Tuning an antibody against a DjlA domain protein

The starting design is an antibody Fv set against a largely helical face of a co-chaperone DjlA N-terminal domain-containing protein from Pantoea sp. ICBG 1758. Every structure and outcome here is computed, and none comes from an experiment.

Target: MRVSDLTLMEFIARINVMNLALFANGEVNEDLKPAITELIEALDLSEEGRFLCRKLMSRQQAELERDFHTALDQLFFSLEPVADWPNMAHRVQVIYMVLVEEKGELTESEITLAQELAETLALDVDYYLDRTD

Starting design: VH: EVQLQESGPSLVKPSQTLSLTCSVTGDSITKNFWSWIRKFPGNKLEYMGYISYNGNTYYHPSLKSRISITRDTSKNQYYLQLNSVTTEDTATYYCARGNLDYWGQGTSVTVSS VL: DIVLTQSPATLSVTPGDSVSLSCRASQSVSVLLHWYQQKSHESPRLLIKYESYRASGIPSRFSGSGSGTDFTLSINSVETEDFGMYFCQQAFSLPFTFGGGTKLEIK

Here is the predicted structure of the unmutated complex.
Amino acid sequence: MRVSDLTLMEFIARINVMNLALFANGEVNEDLKPAITELIEALDLSEEGRFLCRKLMSRQQAELERDFHTALDQLFFSLEPVADWPNMAHRVQVIYMVLVEEKGELTESEITLAQELAETLALDVDYYLDRTD
Amino acid sequence: EVQLQESGPSLVKPSQTLSLTCSVTGDSITKNFWSWIRKFPGNKLEYMGYISYNGNTYYHPSLKSRISITRDTSKNQYYLQLNSVTTEDTATYYCARGNLDYWGQGTSVTVSS
Amino acid sequence: DIVLTQSPATLSVTPGDSVSLSCRASQSVSVLLHWYQQKSHESPRLLIKYESYRASGIPSRFSGSGSGTDFTLSINSVETEDFGMYFCQQAFSLPFTFGGGTKLEIK
Repeated sequence: MRVSDLTLMEFIARINVMNLALFANGEVNEDLKPAITELIEALDLSEEGRFLCRKLMSRQQAELERDFHTALDQLFFSLEPVADWPNMAHRVQVIYMVLVEEKGELTESEITLAQELAETLALDVDYYLDRTD
Repeated sequence: EVQLQESGPSLVKPSQTLSLTCSVTGDSITKNFWSWIRKFPGNKLEYMGYISYNGNTYYHPSLKSRISITRDTSKNQYYLQLNSVTTEDTATYYCARGNLDYWGQGTSVTVSS
Repeated sequence: DIVLTQSPATLSVTPGDSVSLSCRASQSVSVLLHWYQQKSHESPRLLIKYESYRASGIPSRFSGSGSGTDFTLSINSVETEDFGMYFCQQAFSLPFTFGGGTKLEIK
């Protein structure tokens, strides 16, 4: 999927949940960086898209490191409009789930954030947490 | 090049409906979001709402009871209706592409009896 | 709603001066802060996207920086065509909001 095929809202939402997964346990999970890089490279971003991606990732990571709970609240607040588009919401939830499931069993924090994300996106989290693969 | 052009009446009486058209060239309104913004006397800008690529809408909460944004994809046009206007709705109205990177020239609307 | 406060309200300068315009957000808007120029009887023109990404066709004398809540538009060596209104706008949360503007005028 190319960036020209996404709205700005969906592009930002995807980056936000990549950061959510990266910090799901309270600090950067370095093991997820290759998977995140692969997801971003698959978008085949324009120069503007690459700039926004780098800038958004860097700023959000810095905010999560400085004040995790405040940054997390702001992240979820920014995702609220996505709930009005169920297909976009589903795709955004799936990105989070794929990343946190990369290493196998989910931590308690990863499950809690999956639940909060699904609630924010007006999705049924049981659909996503019952997946085992 | 993307171009947007507003059209509609310049004078509307209180309690009537303001109706404006945005004509888009150089891009398809079935891609991206398409916004309405207004600028009040005194240079205050207000984001009014949008219509998305699939026809869904967002409206500013203060306008939600009175505003409607629609489109005609065959004409590549989208529209603003603002019901029950008052003198406080006097403003220059702009249409703009979703990221507000392209704006129309604006149309001045006065609400007066 | 996220409030954007621009300062100063008016900035009087001579062509060739370098200036900085401030925009402060009531909460973090991350990098989703844009800058527009509006000259008399014209529509707004996008200058800077995403805090610091210069829009196509915008001269390099315009630049932006920010910290998530405090943002600056800098104009290096102001030219006569730069006089007019400057607005910041956040795209972090709906409704999108604008600052009250800074008028850049000739001294």

HC and LC mark the antibody's heavy and light chains, each numbered sequentially, and residues without a chain label belong to the target.

The light chain makes most of the contact. LC K49 forms a salt bridge with E48, LC Y50 and LC Y53 lie alongside, and LC E51 pairs with K55 and R59. LC V31 and LC L32 meet L56 and I12, while the third light-chain loop runs past F77, S78 and P81. The heavy chain covers T7 to M9 and W85. This design is the first running best.

What does LC Y50→V/LC F92→K do? The tyrosine hydrogen-bonds to E48 and rests on L52, and the phenylalanine lies against Q74 and S78.

Prediction: The modelled interface deteriorates sharply, leaving no reliable placement. Losing both rings probably costs important nonpolar contact, though neither swap is tested alone.

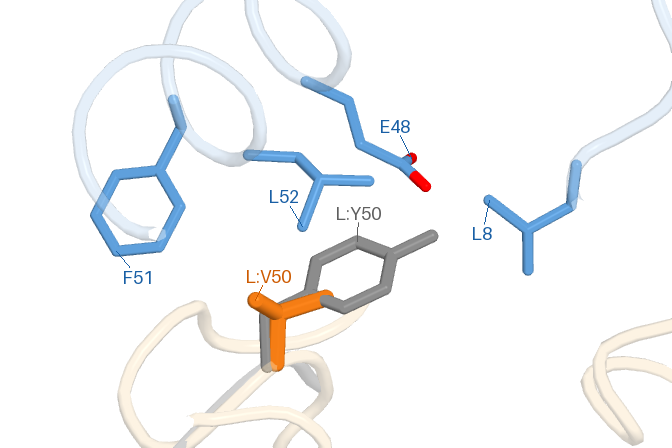
LC Y50→V near target E48 and L52, with the old side chain gray, the new one orange and target residues blue. Dashes in these pictures mark polar contacts in a single prediction; the text goes by what most predictions agree on, which may be fewer bonds.

How about LC Y50→I/LC E51→L/LC L94→W? These replace the tyrosine at E48, the glutamate bridging K55 and R59, and a leucine touching P81.

Prediction: The swaps are expected to hurt badly, and the pose becomes uncertain. Isoleucine and leucine cannot supply the old hydrogen bond or salt bridges, a plausible cause.

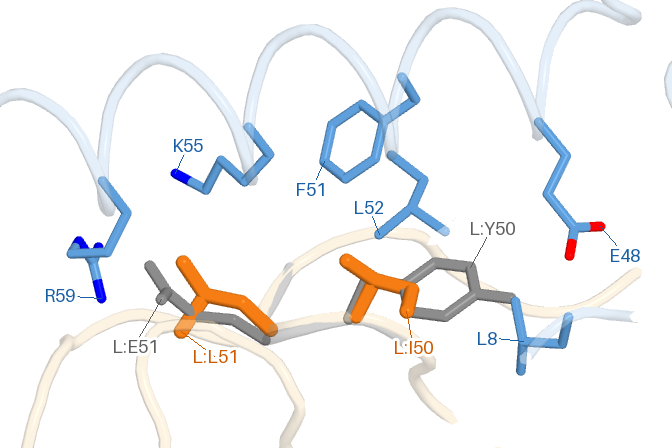
LC Y50→I/LC E51→L beside target E48, L52, K55 and R59.

HC Y50 and HC N56 both touch W85, in a target loop. What follows from HC Y50→H/HC N56→F?

Prediction: The modelled interaction is essentially unchanged, so the starting design stays. Phenylalanine keeps the W85 contact while histidine finds no lasting partner, suggesting some tolerance here.

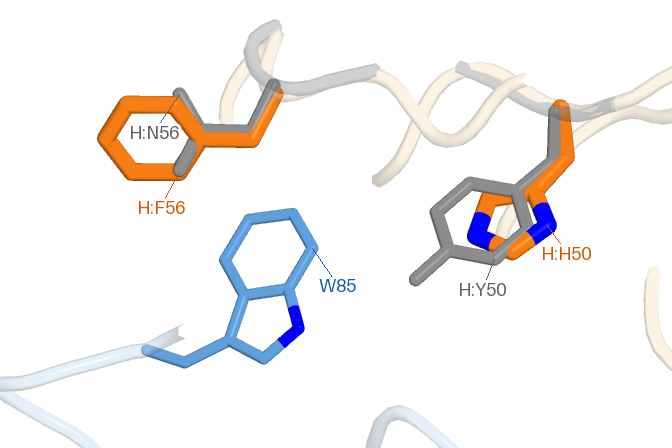
HC Y50→H/HC N56→F around target W85.

What happens with LC Q27→I/LC F92→L? The glutamine grazes F77, and the phenylalanine meets Q74 and S78.

Prediction: The modelled interaction gets weaker. With no dependable pose, the contacts cannot say which swap is responsible.

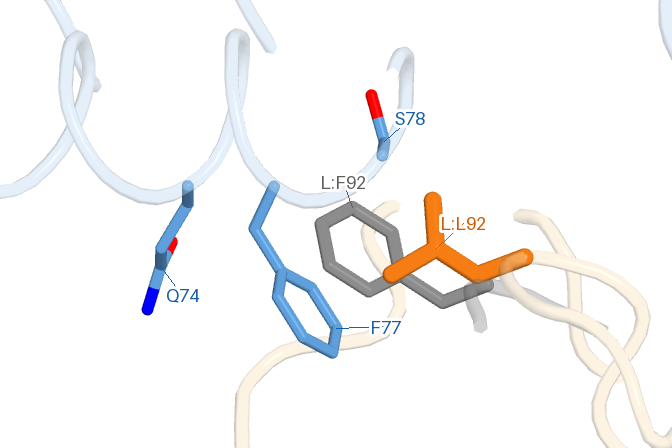
LC F92→L near target Q74, F77 and S78.

HC Y53 rests on T7, and LC S28 hydrogen-bonds to E63. How does HC Y53→L/LC S28→Y fare?

Prediction: The modelled interface improves, and this variant becomes the running best. Leucine still covers T7, the new tyrosine lies across E63 and Q74, and LC S52 gains a hydrogen bond to K55. Either swap could be behind the gain, perhaps partly through that added bond.

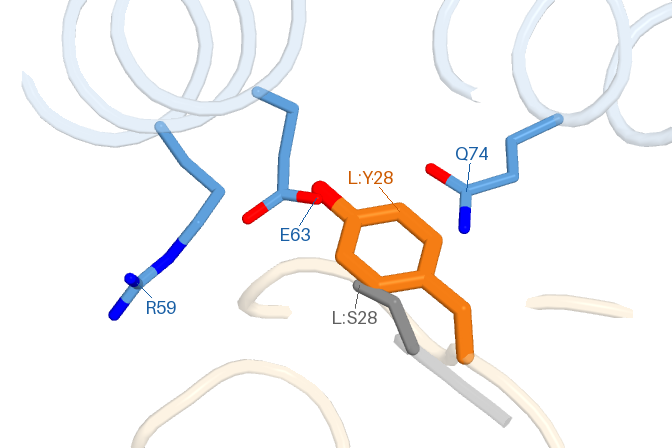
LC S28→Y with target R59, E63 and Q74.

What about HC K31→N/HC Y50→I/LC Y50→L? HC K31 skims S4, and HC Y50 brushes M9 and W85. LC Y50 bonds to E48 and sits against F51 and L52.

Prediction: This set is predicted to destabilize the complex greatly, and no clear pose emerges. Valine, isoleucine and leucine at LC position 50 have all accompanied large losses, which suggests that a nonpolar side chain alone cannot replace tyrosine's ring and hydroxyl.

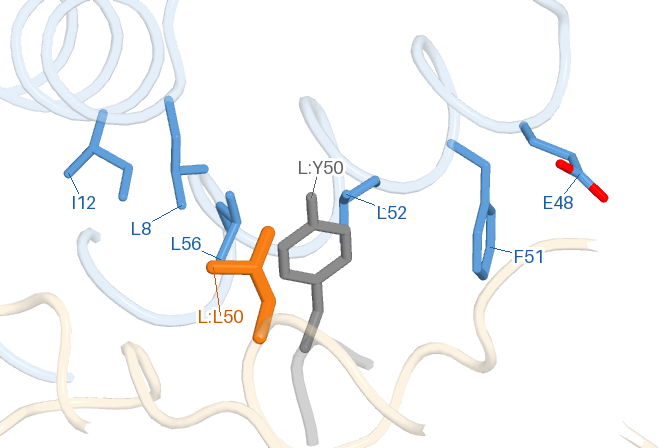
LC Y50→L among target L8, E48, F51 and L52.

LC Y28 spans E63 and Q74, while LC L94 now only grazes M9 and P81. What comes of LC Y28→S/LC L94→R?

Prediction: The modelled interaction gets much weaker. The antibody has no settled position, so contacts offer no explanation.

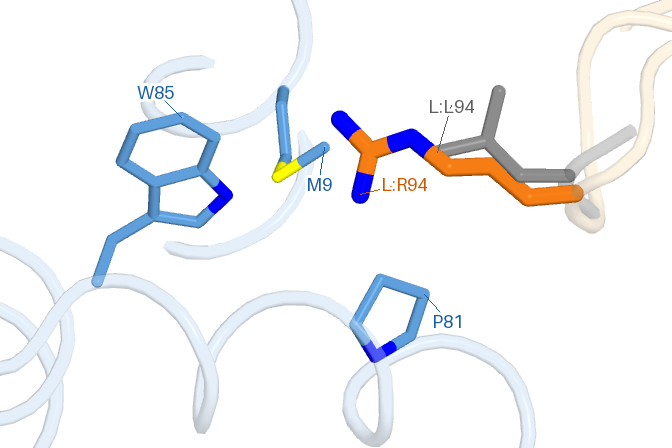
LC L94→R near target M9, P81 and W85.

And LC L32→V/LC L94→R, which replaces the leucine on I12 along with the one near M9 and P81?

Prediction: The pair is expected to hurt severely, with the placement again unresolved. Valine may be too short to cover I12, but the arginine's share cannot be separated.

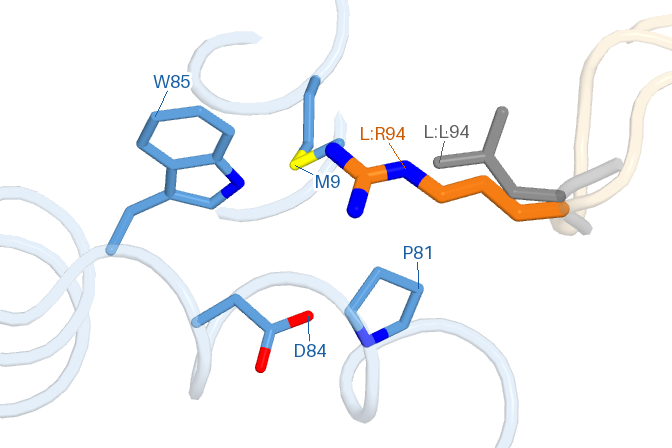
LC L94→R with target M9, P81, D84 and W85.

What is the effect of HC F33→P/LC Y53→E? The phenylalanine lightly touches L8, and the tyrosine leans on E48 and F51.

Prediction: The modelled interface deteriorates heavily and yields no trustworthy pose. A glutamate beside E47 and E48 probably meets repulsion, and proline may distort the heavy-chain loop.

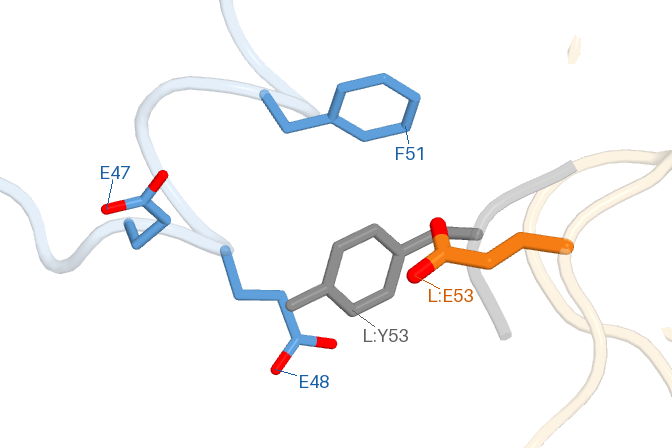
LC Y53→E beside target E47, E48 and F51.

How does HC S52→D/LC F92→L/LC L94→R do? The serine has no regular partner, the phenylalanine now meets F77 and S78, and the leucine skims M9 and P81.

Prediction: Together the swaps are predicted to stabilize the complex, and all are carried forward. HC D52 touches W85, LC L92 keeps S78, and LC R94 forms a salt bridge with D84. LC E51 also settles against K55. The new charge pair probably contributes, yet the same arginine appeared in two poor variants, so its value seems to depend on the swaps around it.

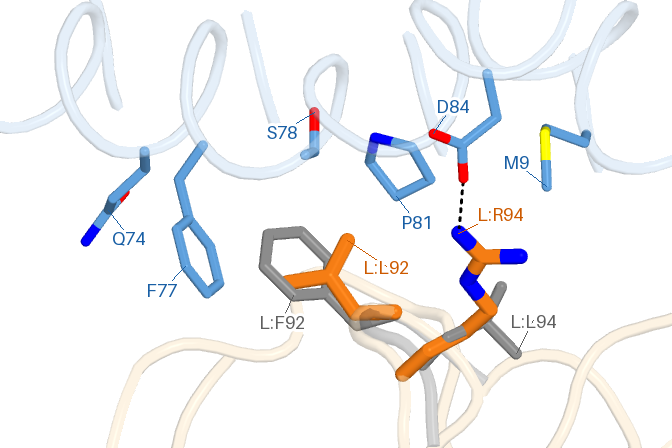
LC F92→L/LC L94→R near target F77, S78, P81 and D84.

LC S30 sits loosely by L56 and R59, and LC R94 pairs with D84. What does LC S30→E/LC R94→Y bring?

Prediction: The modelled interaction gets far weaker. Glutamate touches L56 and bonds to Q60, tyrosine meets M9, and LC Q27 reaches F77. These gains apparently cannot repay the loss of the D84 bridge and of a backbone hydrogen bond from LC G66 to R59.

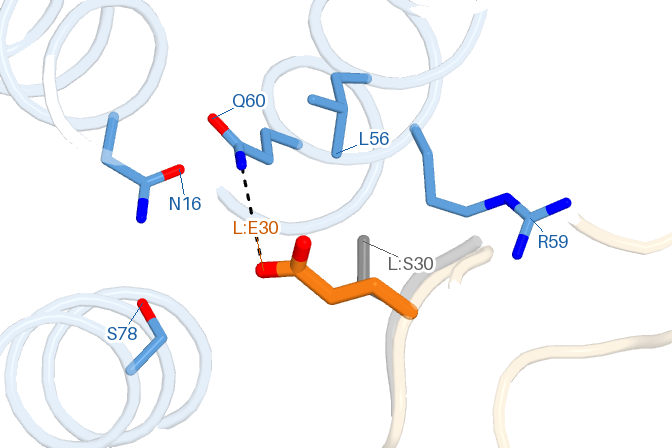
LC S30→E with target L56, R59 and Q60.

What about LC Y28→H/LC L32→V, changing the tyrosine on E63 and Q74 and the leucine on I12?

Prediction: The modelled interface deteriorates markedly. The antibody shifts, histidine keeps only Q74, and valine hardly reaches I12. LC Y50 loses F51 and LC R94 loses D84, so shortening the leucine may unsettle the wider fit.

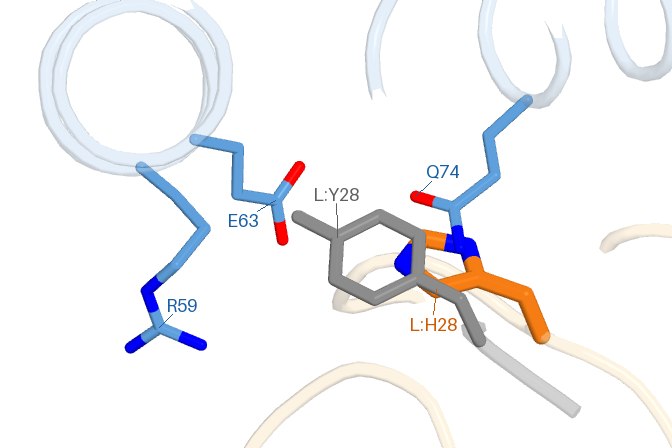
LC Y28→H near target R59, E63 and Q74.

LC Y28 still covers E63 and Q74, and LC S93 rests against F77. Where does LC Y28→S/LC S93→G lead?

Prediction: The pair is expected to help and joins the running best. Serine regains its hydrogen bond to E63, while glycine only brushes F77. Glycine might let the loop settle more comfortably, but the contacts do not clearly explain the gain.

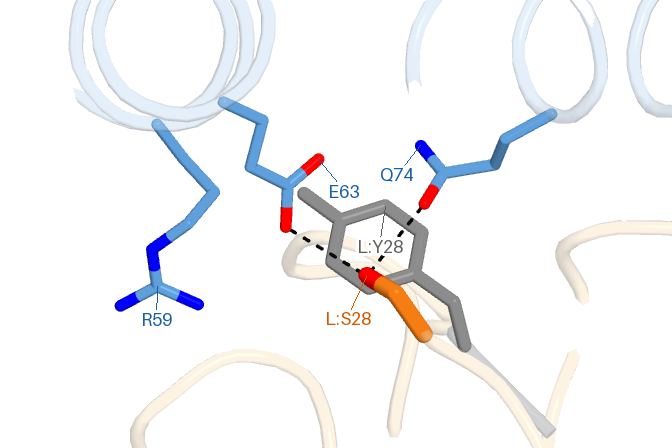
LC Y28→S near target R59, E63 and Q74.

What happens with HC L53→Y/LC L32→I/LC G93→R? The leucines contact T7 and I12 respectively, and the glycine lies at the edge of F77.

Prediction: These swaps are predicted to destabilize the complex substantially. Tyrosine skims R2, S4 and T7, isoleucine keeps I12, and arginine lies on F77 and bonds to its backbone. The pose shifts, gaining contacts at S4 and D5 but breaking those of HC D52 with W85, LC S28 with E63 and LC S30 with R59. Added bulk may force the move.

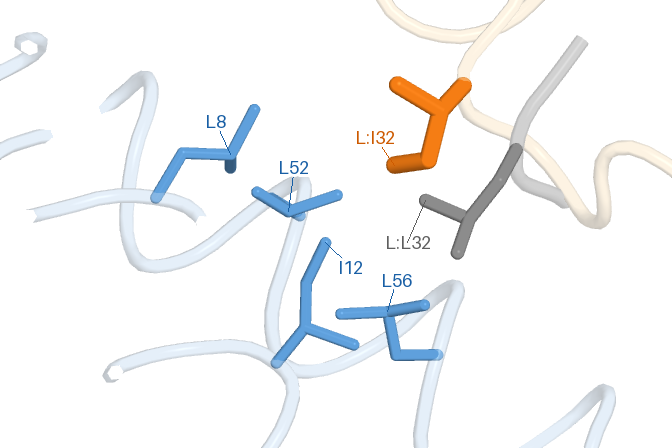
LC L32→I among target L8, I12, L52 and L56.

HC N99 grazes L8, and LC L92 lies against F77 and S78. How does HC N99→V/LC L92→N compare?

Prediction: The modelled interaction gets weaker. Valine still only grazes L8, and asparagine loosens the contact with F77 and S78, a patch that probably prefers a nonpolar partner.

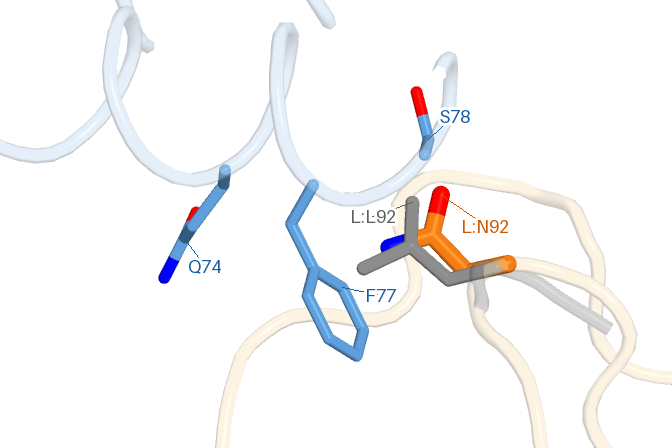
LC L92→N beside target Q74, F77 and S78.

What of HC Y50→K/HC L53→M? The tyrosine lightly contacts M9 and D84, and the leucine covers T7.

Prediction: The swaps are expected to hurt greatly, and no firm pose results. Having D84 near the lysine is evidently not enough, though the cause of the loss is unclear.

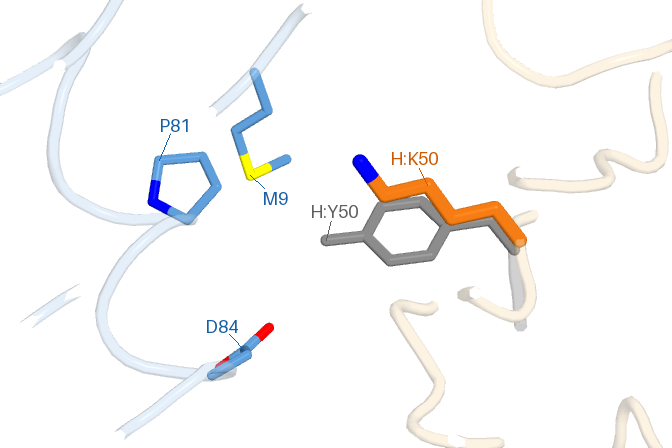
HC Y50→K near target M9, P81 and D84.

What does LC V31→S/LC Y53→N/LC G93→Y do? The valine nestles among K55, L56 and R59, the tyrosine meets E48 and F51, and the glycine skims F77.

Prediction: The modelled interface deteriorates steeply, leaving the placement undefined. Small polar residues probably give up useful helix contact, and tyrosine may crowd F77.

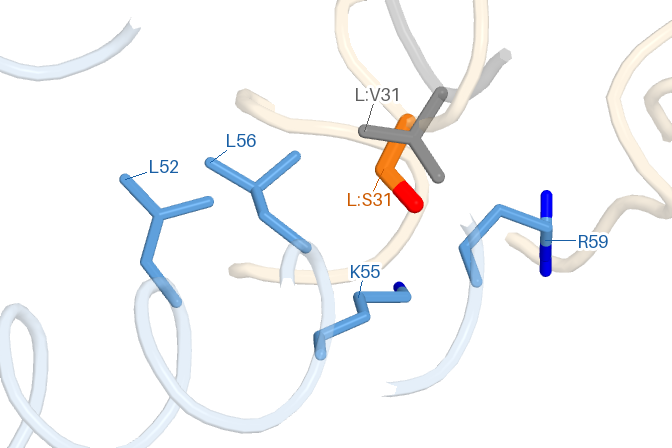
LC V31→S with target L52, K55, L56 and R59.

The best design overall carries HC S52→D/HC Y53→L/LC F92→L/LC S93→G/LC L94→R, with LC S28 back as it began. Its predicted interaction is far better than the starting design's, although the modelled interface is only moderately certain.

Final design: VH: EVQLQESGPSLVKPSQTLSLTCSVTGDSITKNFWSWIRKFPGNKLEYMGYIDLNGNTYYHPSLKSRISITRDTSKNQYYLQLNSVTTEDTATYYCARGNLDYWGQGTSVTVSS VL: DIVLTQSPATLSVTPGDSVSLSCRASQSVSVLLHWYQQKSHESPRLLIKYESYRASGIPSRFSGSGSGTDFTLSINSVETEDFGMYFCQQALGRPFTFGGGTKLEIK

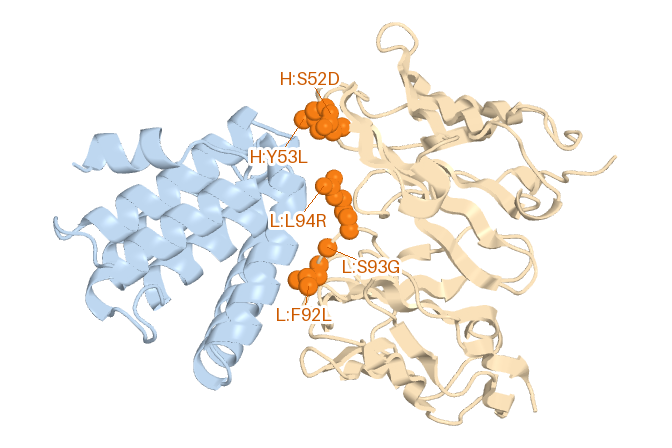
The final complex, with the target pale blue, the binder pale orange and side chains that differ from the start as orange spheres.

Since every variant combines swaps, lessons about single positions are inferences. The predictions favor a light-chain core that matches the target's helices: tyrosines at LC 50 and LC 53 around E48 and F51, valine at LC 31 against L56, and leucine at LC 32 on I12. Complementary charges surround it, with LC K49 facing E48, LC E51 facing K55 and R59, and, in a suitable context, LC R94 facing D84.

They also favor nonpolar leucine at LC 92 beside a small residue at LC 93, with the backbone hydrogen bonds to R59 intact. The heavy-chain contacts at T7 and W85 appear to allow some variety. The changes to avoid are replacing the core tyrosines, shortening LC L32, placing an acid near E48, and adding bulk that wins local contacts at the expense of established ones.